# Substitutions in a nanobody designed against a Streptomyces ankyrin repeat protein

The target is an ankyrin repeat domain-containing protein from an unclassified Streptomyces, and the sequence used may be a single domain of it.

Target sequence: MVADFSPAHQAVEMEDLDALGKLLDVGADVHEEHDGLSLLHHALDIAFNSDAECGEKQIDTVAFLLSRGADPTRRSGGGTGVSAEHMAFLADNARIFGMFAAWKREHGL

Starting nanobody: QVQLVETGGGSVQAGDSLTLSCAASERIEDFISLGWYRQVPGKEREPVAALNIKRDNTNYADSVEGRFTISRDNAKNTMYLRMSSLKPEDTAVYYCAAFTRSEDKPFSFYWGQGTQVTVSS

A model of the two together, with the target as the first chain:
């Protein structure tokens, strides 16, 4: 049983992009953290621990979060933790790592 | 709480070899992934090498591929980074990293405290 999540983290946990979008539309912080885990880190954690079908849904969640301004180079824990890009490299997830590489090119990184 | 302790850092000349060790407080087999990152002051930590425990495969940053080798010794709960053909641009603090899942946290990523590697020309 995972601890009580914020509404946005609950939407990521349940893979409910409609709910997530509505929360972001009314002012939820796309970089908010729960226990040092941003929304993007949370989506990656699910992807790394799920079967292929659940992992595919989390690719959609990652893409959605990127489209809403999530920064995959931003480190958790106020800069002392890891970035989502660090996680993707360590977990050897080529598809997600490729999405982050594309994001970096679009942002001059 | 996982503890990671890096050893083996030091000062060497360009072209030399050096092996870093990362001792873990848990069994290597119980992690999802382990790896090495490095940091030059004023820059972000960058990936160096990764070892996926479940798939038993490795990944390397382009800048070190062919020169660095990540490996493990499960009996000693230790991961290694063998660095050959060292260059001054490899100068950095090297961090061991581990990714695991715990009962209380869906995502657990741990860093060691780092070990300095200095390569002189």

The site centres on a largely hydrophobic helical stretch of the target, His86 to Ala91, with Val82 and Asp92 in the flanking loops. A second helix contributes Asp45, Phe48 and Asn49. Numbering is sequential along each chain and follows no antibody scheme.

All structures and changes in binding described here are computed, not measured in the lab. Each round modifies the baseline, the best design so far, and is compared with it.

## Round 1: P106T

P106T, in CDR3, has a negative predicted effect. The binder's Pro106 packs against Val2 of the target, whereas the threonine variant has no reliable pose. Threonine may loosen the loop without supplying a useful interaction in return, although the contacts cannot establish this. Proline stays.

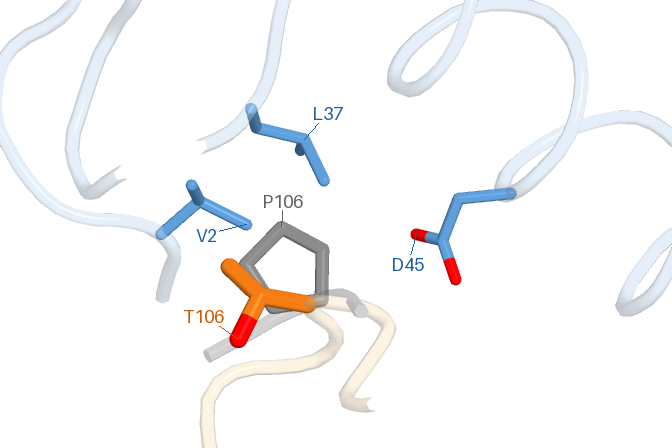
P106T near target Val2, Leu37 and Asp45, with the variant laid onto the earlier pose and, as in all close-ups, the old side chain gray, the new one orange and target residues blue. These views use one predicted model apiece and draw its polar contacts as dashes; the description keeps to bonds found in a majority of the models.

## Round 2: N59K

N59K, in CDR2, leaves predicted binding essentially unchanged. The binder's Asn59 only grazes target Phe89 and Asp92, while the longer lysine packs on the ring and forms a salt bridge with the carboxylate. An exposed ion pair may do little more than repay the cost of shedding water. The substitution is not adopted here.

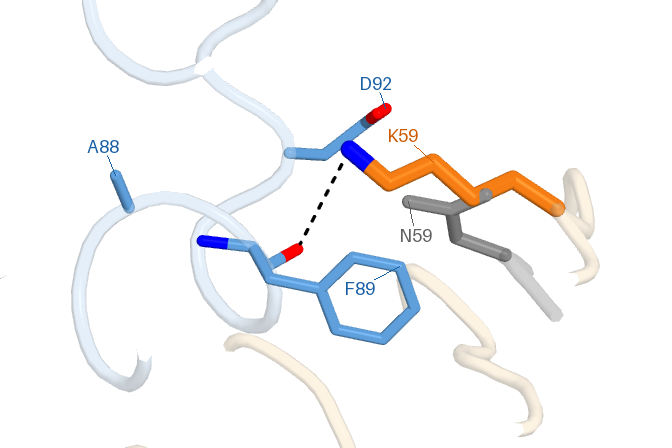
N59K beside target Ala88, Phe89 and Asp92.

## Round 3: N59R

With N59R, the predicted effect is again neutral. Arginine replaces the asparagine's marginal contacts with packing against target Phe89, Asp92 and Phe97. The position evidently has room for long, basic side chains, but neither improves this design on its own. The baseline stands.

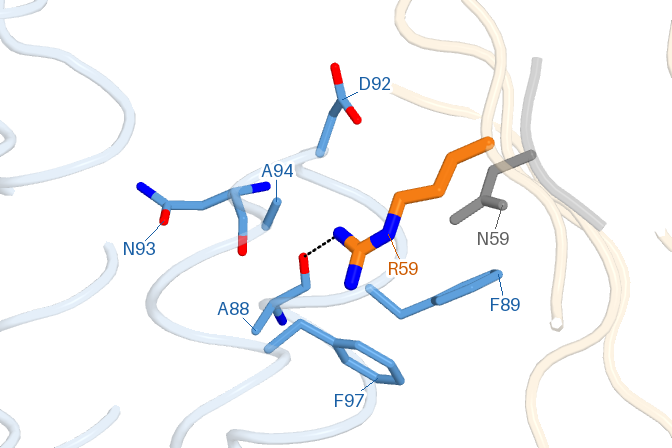
N59R with target Phe89, Asp92, Phe97 and their neighbours.

## Round 4: N52W

The CDR2 variant N52W is predicted to bind more weakly. The binder's Asn52 hydrogen-bonds to the backbone of target Ala91, at the end of the helix, and with tryptophan no dependable complex emerges. A compact polar side chain probably suits this spot better than a bulky indole. Asparagine is retained.

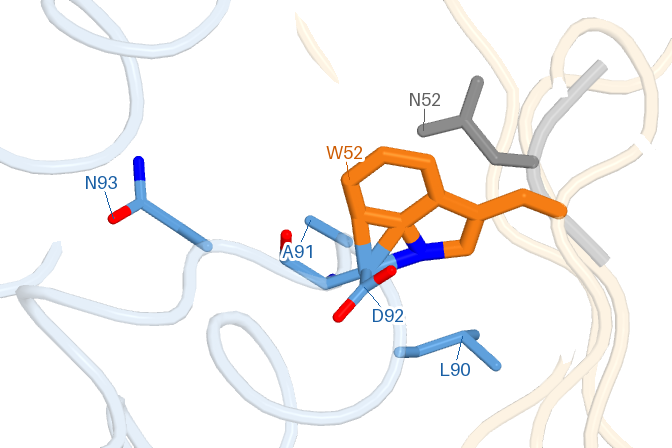
N52W next to target Leu90, Ala91, Asp92 and Asn93.

## Round 5: L34M, A50E and P106D

Together, L34M, A50E and P106D have a strongly negative predicted effect. In the baseline, CDR1 Leu34 brushes target Leu90, CDR2 Ala50 packs on target Phe89 and Leu90, and CDR3 Pro106 meets target Val2. The variant cannot be placed with confidence. Glu50 could bury a charge against hydrophobic groups, and Asp106 adds negative charge near an acidic surface, but their effects cannot be separated. All three are discarded.

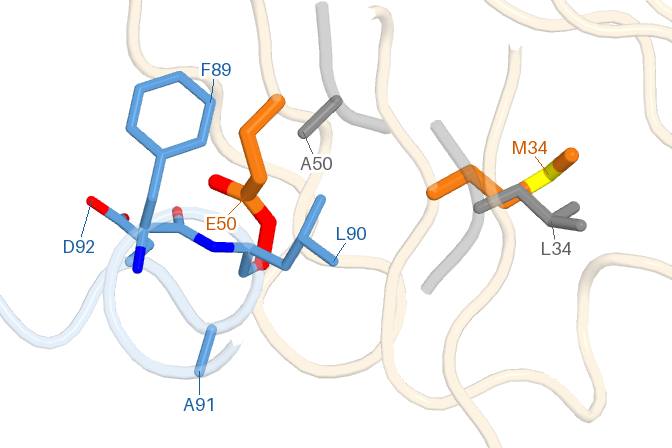
A50E and L34M with target Phe89, Leu90, Ala91 and Asp92.

## Round 6: L34I, N59K and F99L

The design combining L34I, N59K and F99L is predicted to bind more tightly. Binder Ile34 grazes target Leu90 much as leucine does, and Lys59 now packs on target Phe89. In CDR3, Phe99 contacts target Phe48, Met87 and Leu90; Leu99 keeps Phe48 and Leu90 but exchanges Met87 for Ala91.

The smaller side chain may settle more easily against the helix. However, only N59K has been tried alone, with no effect, so the gain cannot be assigned to one substitution. All three enter the new baseline.

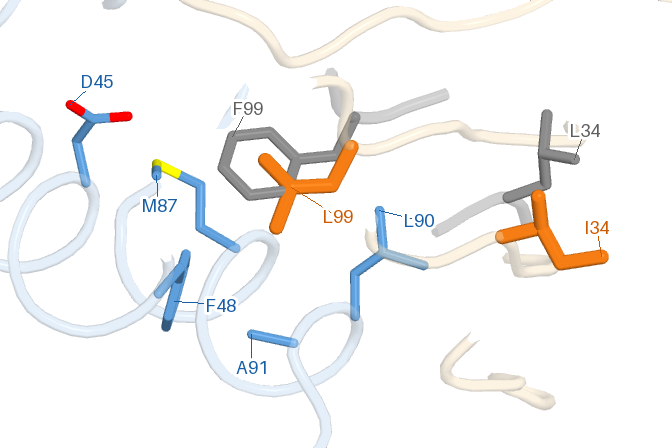
F99L and L34I with target Phe48, Met87, Leu90 and Ala91.

## Round 7: F109V

For F109V, in CDR3, the predicted effect is strongly negative. The binder's Phe109 lies against target Val82, His86, Met87 and Leu90, bridging a loop and the central helix. The valine variant yields no trustworthy pose, plausibly because a short, branched side chain cannot cover the surface that the ring spans. Phenylalanine remains.

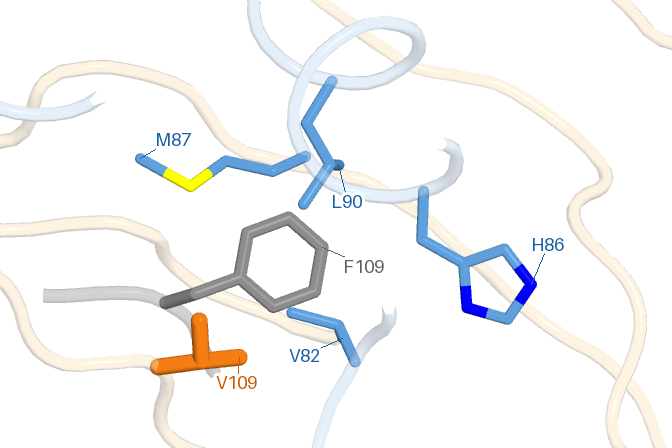
F109V facing target Val82, His86, Met87 and Leu90.

## Round 8: A97Y, F107W and F109L

A97Y, F107W and F109L, all in CDR3, give a design predicted to bind far more weakly. Beforehand, binder Ala97 lightly contacts target Leu90, Phe107 packs on target Leu37, and Phe109 covers the patch around target Met87. Afterwards the binding mode is unresolved. Crowding by the larger residues and loss of the Phe109 ring are both possible causes. None of the three is kept.

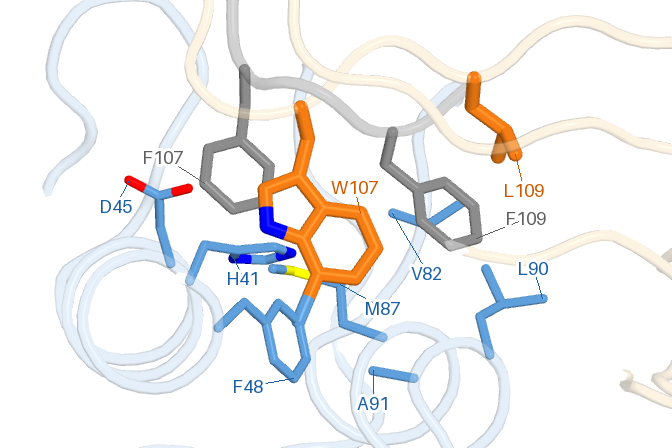
F107W and F109L among target residues including Asp45, Phe48, Val82, Met87 and Leu90.

## Round 9: A50P

A50P has a large negative predicted effect. The methyl group of binder Ala50 rests on target Phe89 and Leu90, and the proline variant has no credible pose. Proline is also nonpolar, but it lacks a backbone NH and may distort the strand that presents CDR2 to the target. Alanine stays.

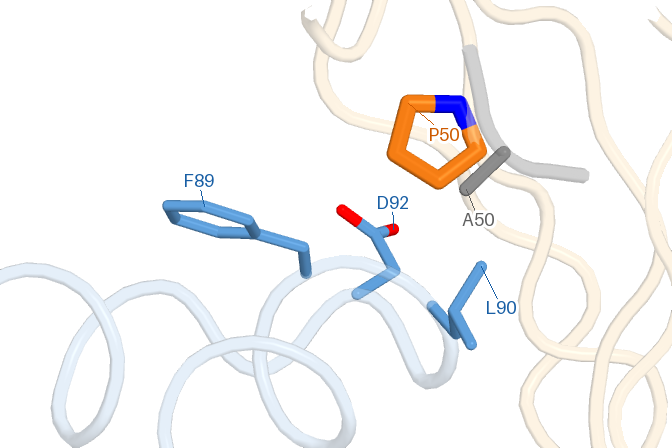
A50P near target Phe89, Leu90 and Asp92.

## Round 10: F109L

On its own, F109L is predicted to bind more weakly. Leucine keeps the contact with target Val82 but loses His86, Met87 and Leu90. The binder's Tyr37 also leaves target Phe89, and its Leu99 leaves target Ala91.

New contacts appear, including a hydrogen bond from binder Asn52 to the target Ala91 backbone and a salt bridge from binder Arg101 to target Asp45. These peripheral gains apparently do not compensate for poorer central packing, and the baseline is unchanged.

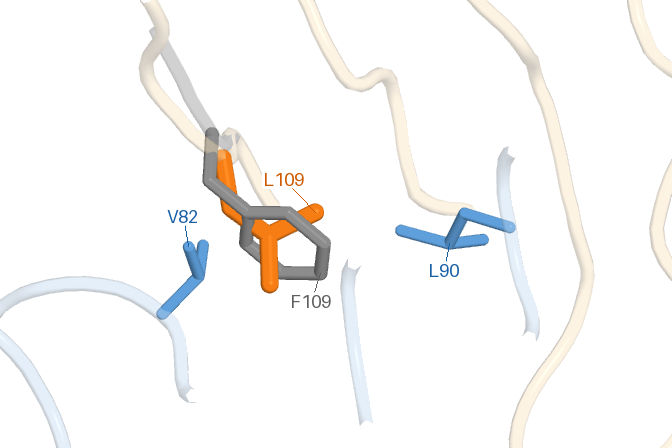
F109L with target Val82 and Leu90, the old binder laid onto the new pose.

## Round 11: F109M

The predicted effect of F109M is strongly negative. Where binder Phe109 joins target Val82 to the central helix, methionine gives no well-defined complex. Valine, leucine and methionine are all hydrophobic, so the results suggest that the broad, rigid shape of the ring matters as well. Phe109 is retained.

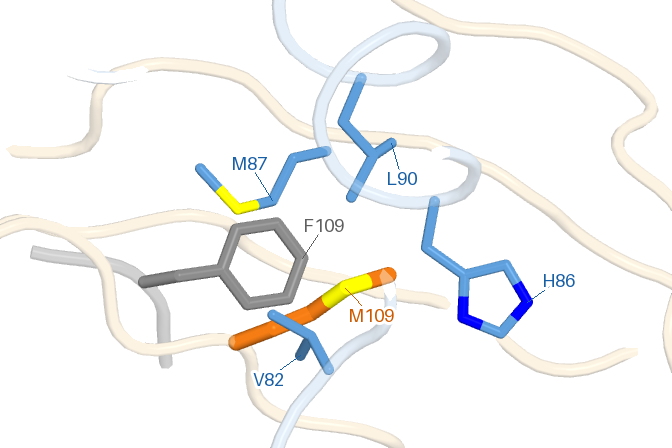
F109M against target Val82, His86, Met87 and Leu90.

## Round 12: I34V, G35T and K105L

With I34V, G35T and K105L, the nanobody is predicted to bind much more weakly. Its CDR1 residues Ile34 and Gly35 make only glancing contact with target Leu90, and CDR3 Lys105 has no consistent partner. The variant's placement is uncertain, and such sparse contacts do not explain the loss. Threonine might crowd the space that glycine leaves beside Leu90, but it is not tested alone. The set is dropped.

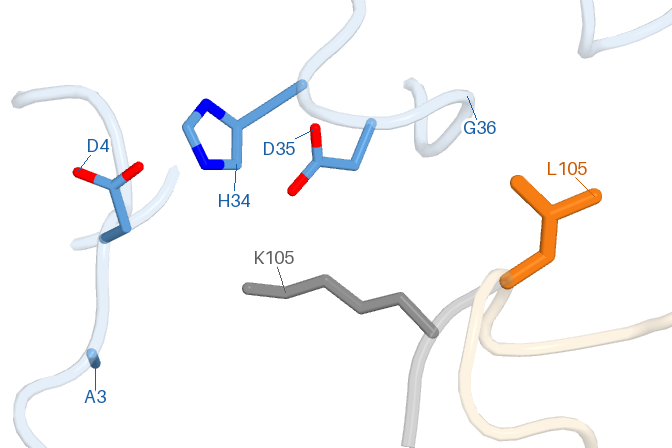
K105L near target Ala3, Asp4, His34, Asp35 and Gly36.

## Round 13: P106R

P106R has a positive predicted effect. In this baseline, binder Pro106 has no persistent target contact, whereas arginine forms a salt bridge with target Asp45. Its neighbours in CDR3 also rearrange: Lys105 gains a backbone hydrogen bond to target Asn49, and Phe107 moves from target Leu37 to Phe48 and Asn49.

A long, positive side chain, which threonine could not provide, seems to anchor the loop against the Asp45 helix. Arg106 is carried forward.

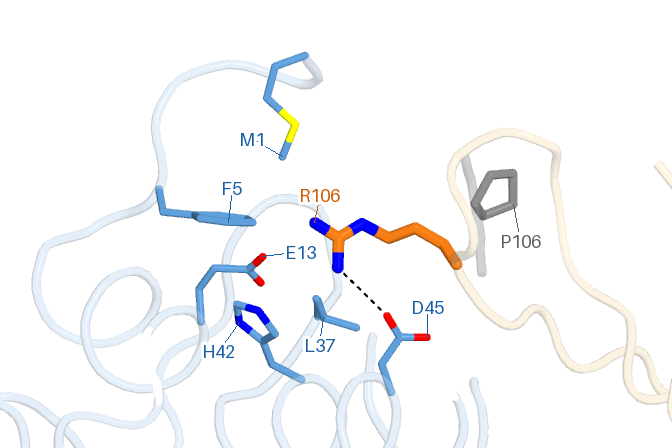
P106R with target Leu37, His42, Asp45 and nearby residues, the old binder laid onto the new pose.

## Round 14: R55D, K59N and F109M

R55D, K59N and F109M together are predicted to weaken binding greatly. In CDR2, Arg55 and Lys59 both form salt bridges with target Asp92. Asp55 instead brings a like charge close to it, and Asn59 keeps only the packing on target Phe89. Binder Met109 reaches target Val82, His86 and Leu90 but misses Met87.

The pose shifts, costing binder Tyr37 its hydrogen bond to the target His86 backbone and binder Glu44 its salt bridge with target Arg75. New contacts, such as binder Arg101 with target Asp45, do not make up for this. Repulsion may contribute, but F109M is already strongly unfavorable alone, so the shares are unknown. The baseline holds.

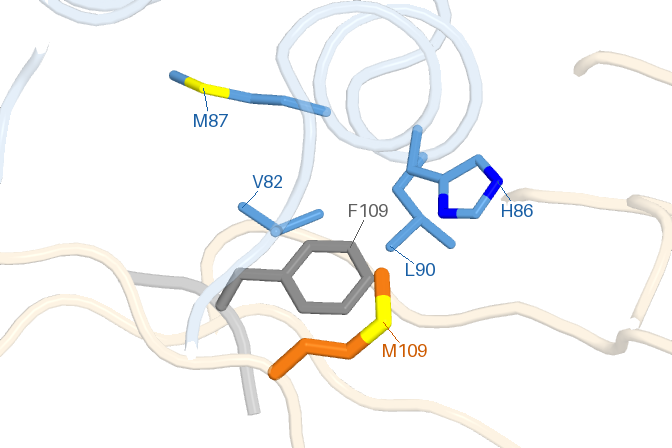
F109M with target Val82, His86, Met87 and Leu90.

## Round 15: R101L

The CDR3 variant R101L is predicted to bind more tightly. Binder Arg101 hydrogen-bonds to target Asn49, which leucine merely grazes, while binder Phe107 gains packing against target Asp45. With Arg106 already pairing with Asp45, a second arginine may be dispensable, and its removal may let the loop sit closer. The contacts at position 101 do not themselves explain the gain. Leu101 joins the baseline.

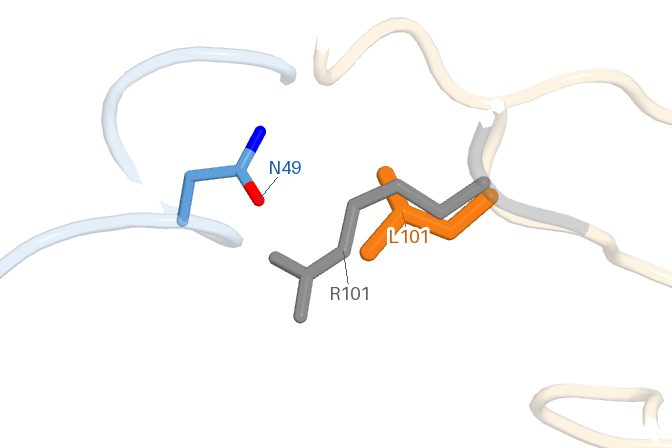
R101L beside target Asn49.

## Round 16: N52P

For N52P, the predicted effect is sharply negative. Binder Asn52 now only skims target Asp92, yet the proline variant has no reliable pose. Taken with N52W, this suggests that the residue helps shape CDR2, where bulk or a constrained backbone could displace the side chains that reach Asp92. Asparagine stays.

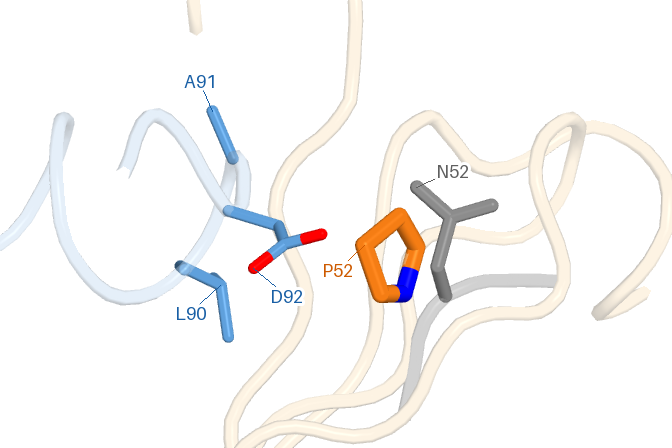
N52P near target Leu90, Ala91 and Asp92.

## Round 17: I53V

I53V, in CDR2, makes no appreciable difference to predicted binding. Neither isoleucine nor valine maintains contact with the target, so removing one methylene group probably leaves the interface undisturbed. The baseline keeps Ile53.

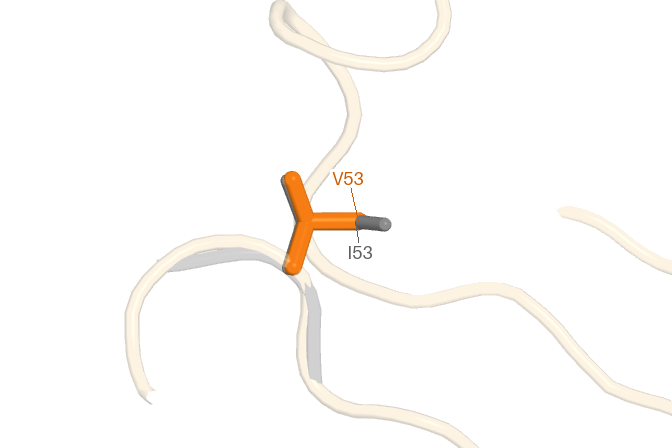
I53V, with no target residue close enough to be drawn.

## Final design

The best design is the baseline established in round 15, carrying L34I, N59K, F99L, R101L and P106R. It is predicted to bind far more tightly than the starting nanobody, although confidence in its modelled interface is only moderate.

Final sequence: QVQLVETGGGSVQAGDSLTLSCAASERIEDFISIGWYRQVPGKEREPVAALNIKRDNTKYADSVEGRFTISRDNAKNTMYLRMSSLKPEDTAVYYCAALTLSEDKRFSFYWGQGTQVTVSS

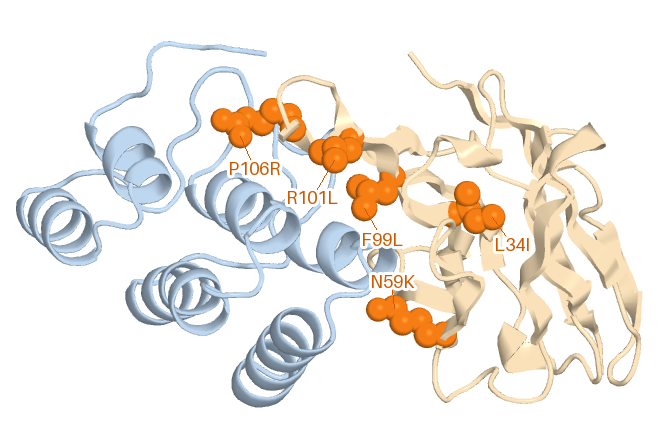
The final complex, with the target pale blue, the binder pale orange and the side chains that differ from the start as orange spheres.

## What the predictions favor against this target

The predictions favor close hydrophobic packing on the central helix. The clearest requirement is binder Phe109, whose ring covers target Val82, His86, Met87 and Leu90. Binder Tyr37, Pro47 and a small Ala50 pack on target Phe89, while Leu99 meets target Leu90 and Ala91 and Trp111 meets target Val82 and His86. Binder Ser33 and Tyr37 add hydrogen bonds to the helix backbone, and Glu44 pairs with target Arg75, though these positions are not varied.

The flanking aspartates are best matched by basic side chains. Binder Arg106 pairs with target Asp45, with Phe107 packed alongside, and in that setting leucine is preferred to arginine at binder position 101. Target Asp92 is met by binder Arg55, Asn57 and Lys59, although Lys59 alone brings no predicted gain.

The predictions disfavor valine, leucine or methionine at binder position 109, proline at 50 or 52, tryptophan at 52 and threonine at 106. Acidic residues at binder positions 50, 55 and 106 also look unpromising, but that evidence comes only from combined substitutions.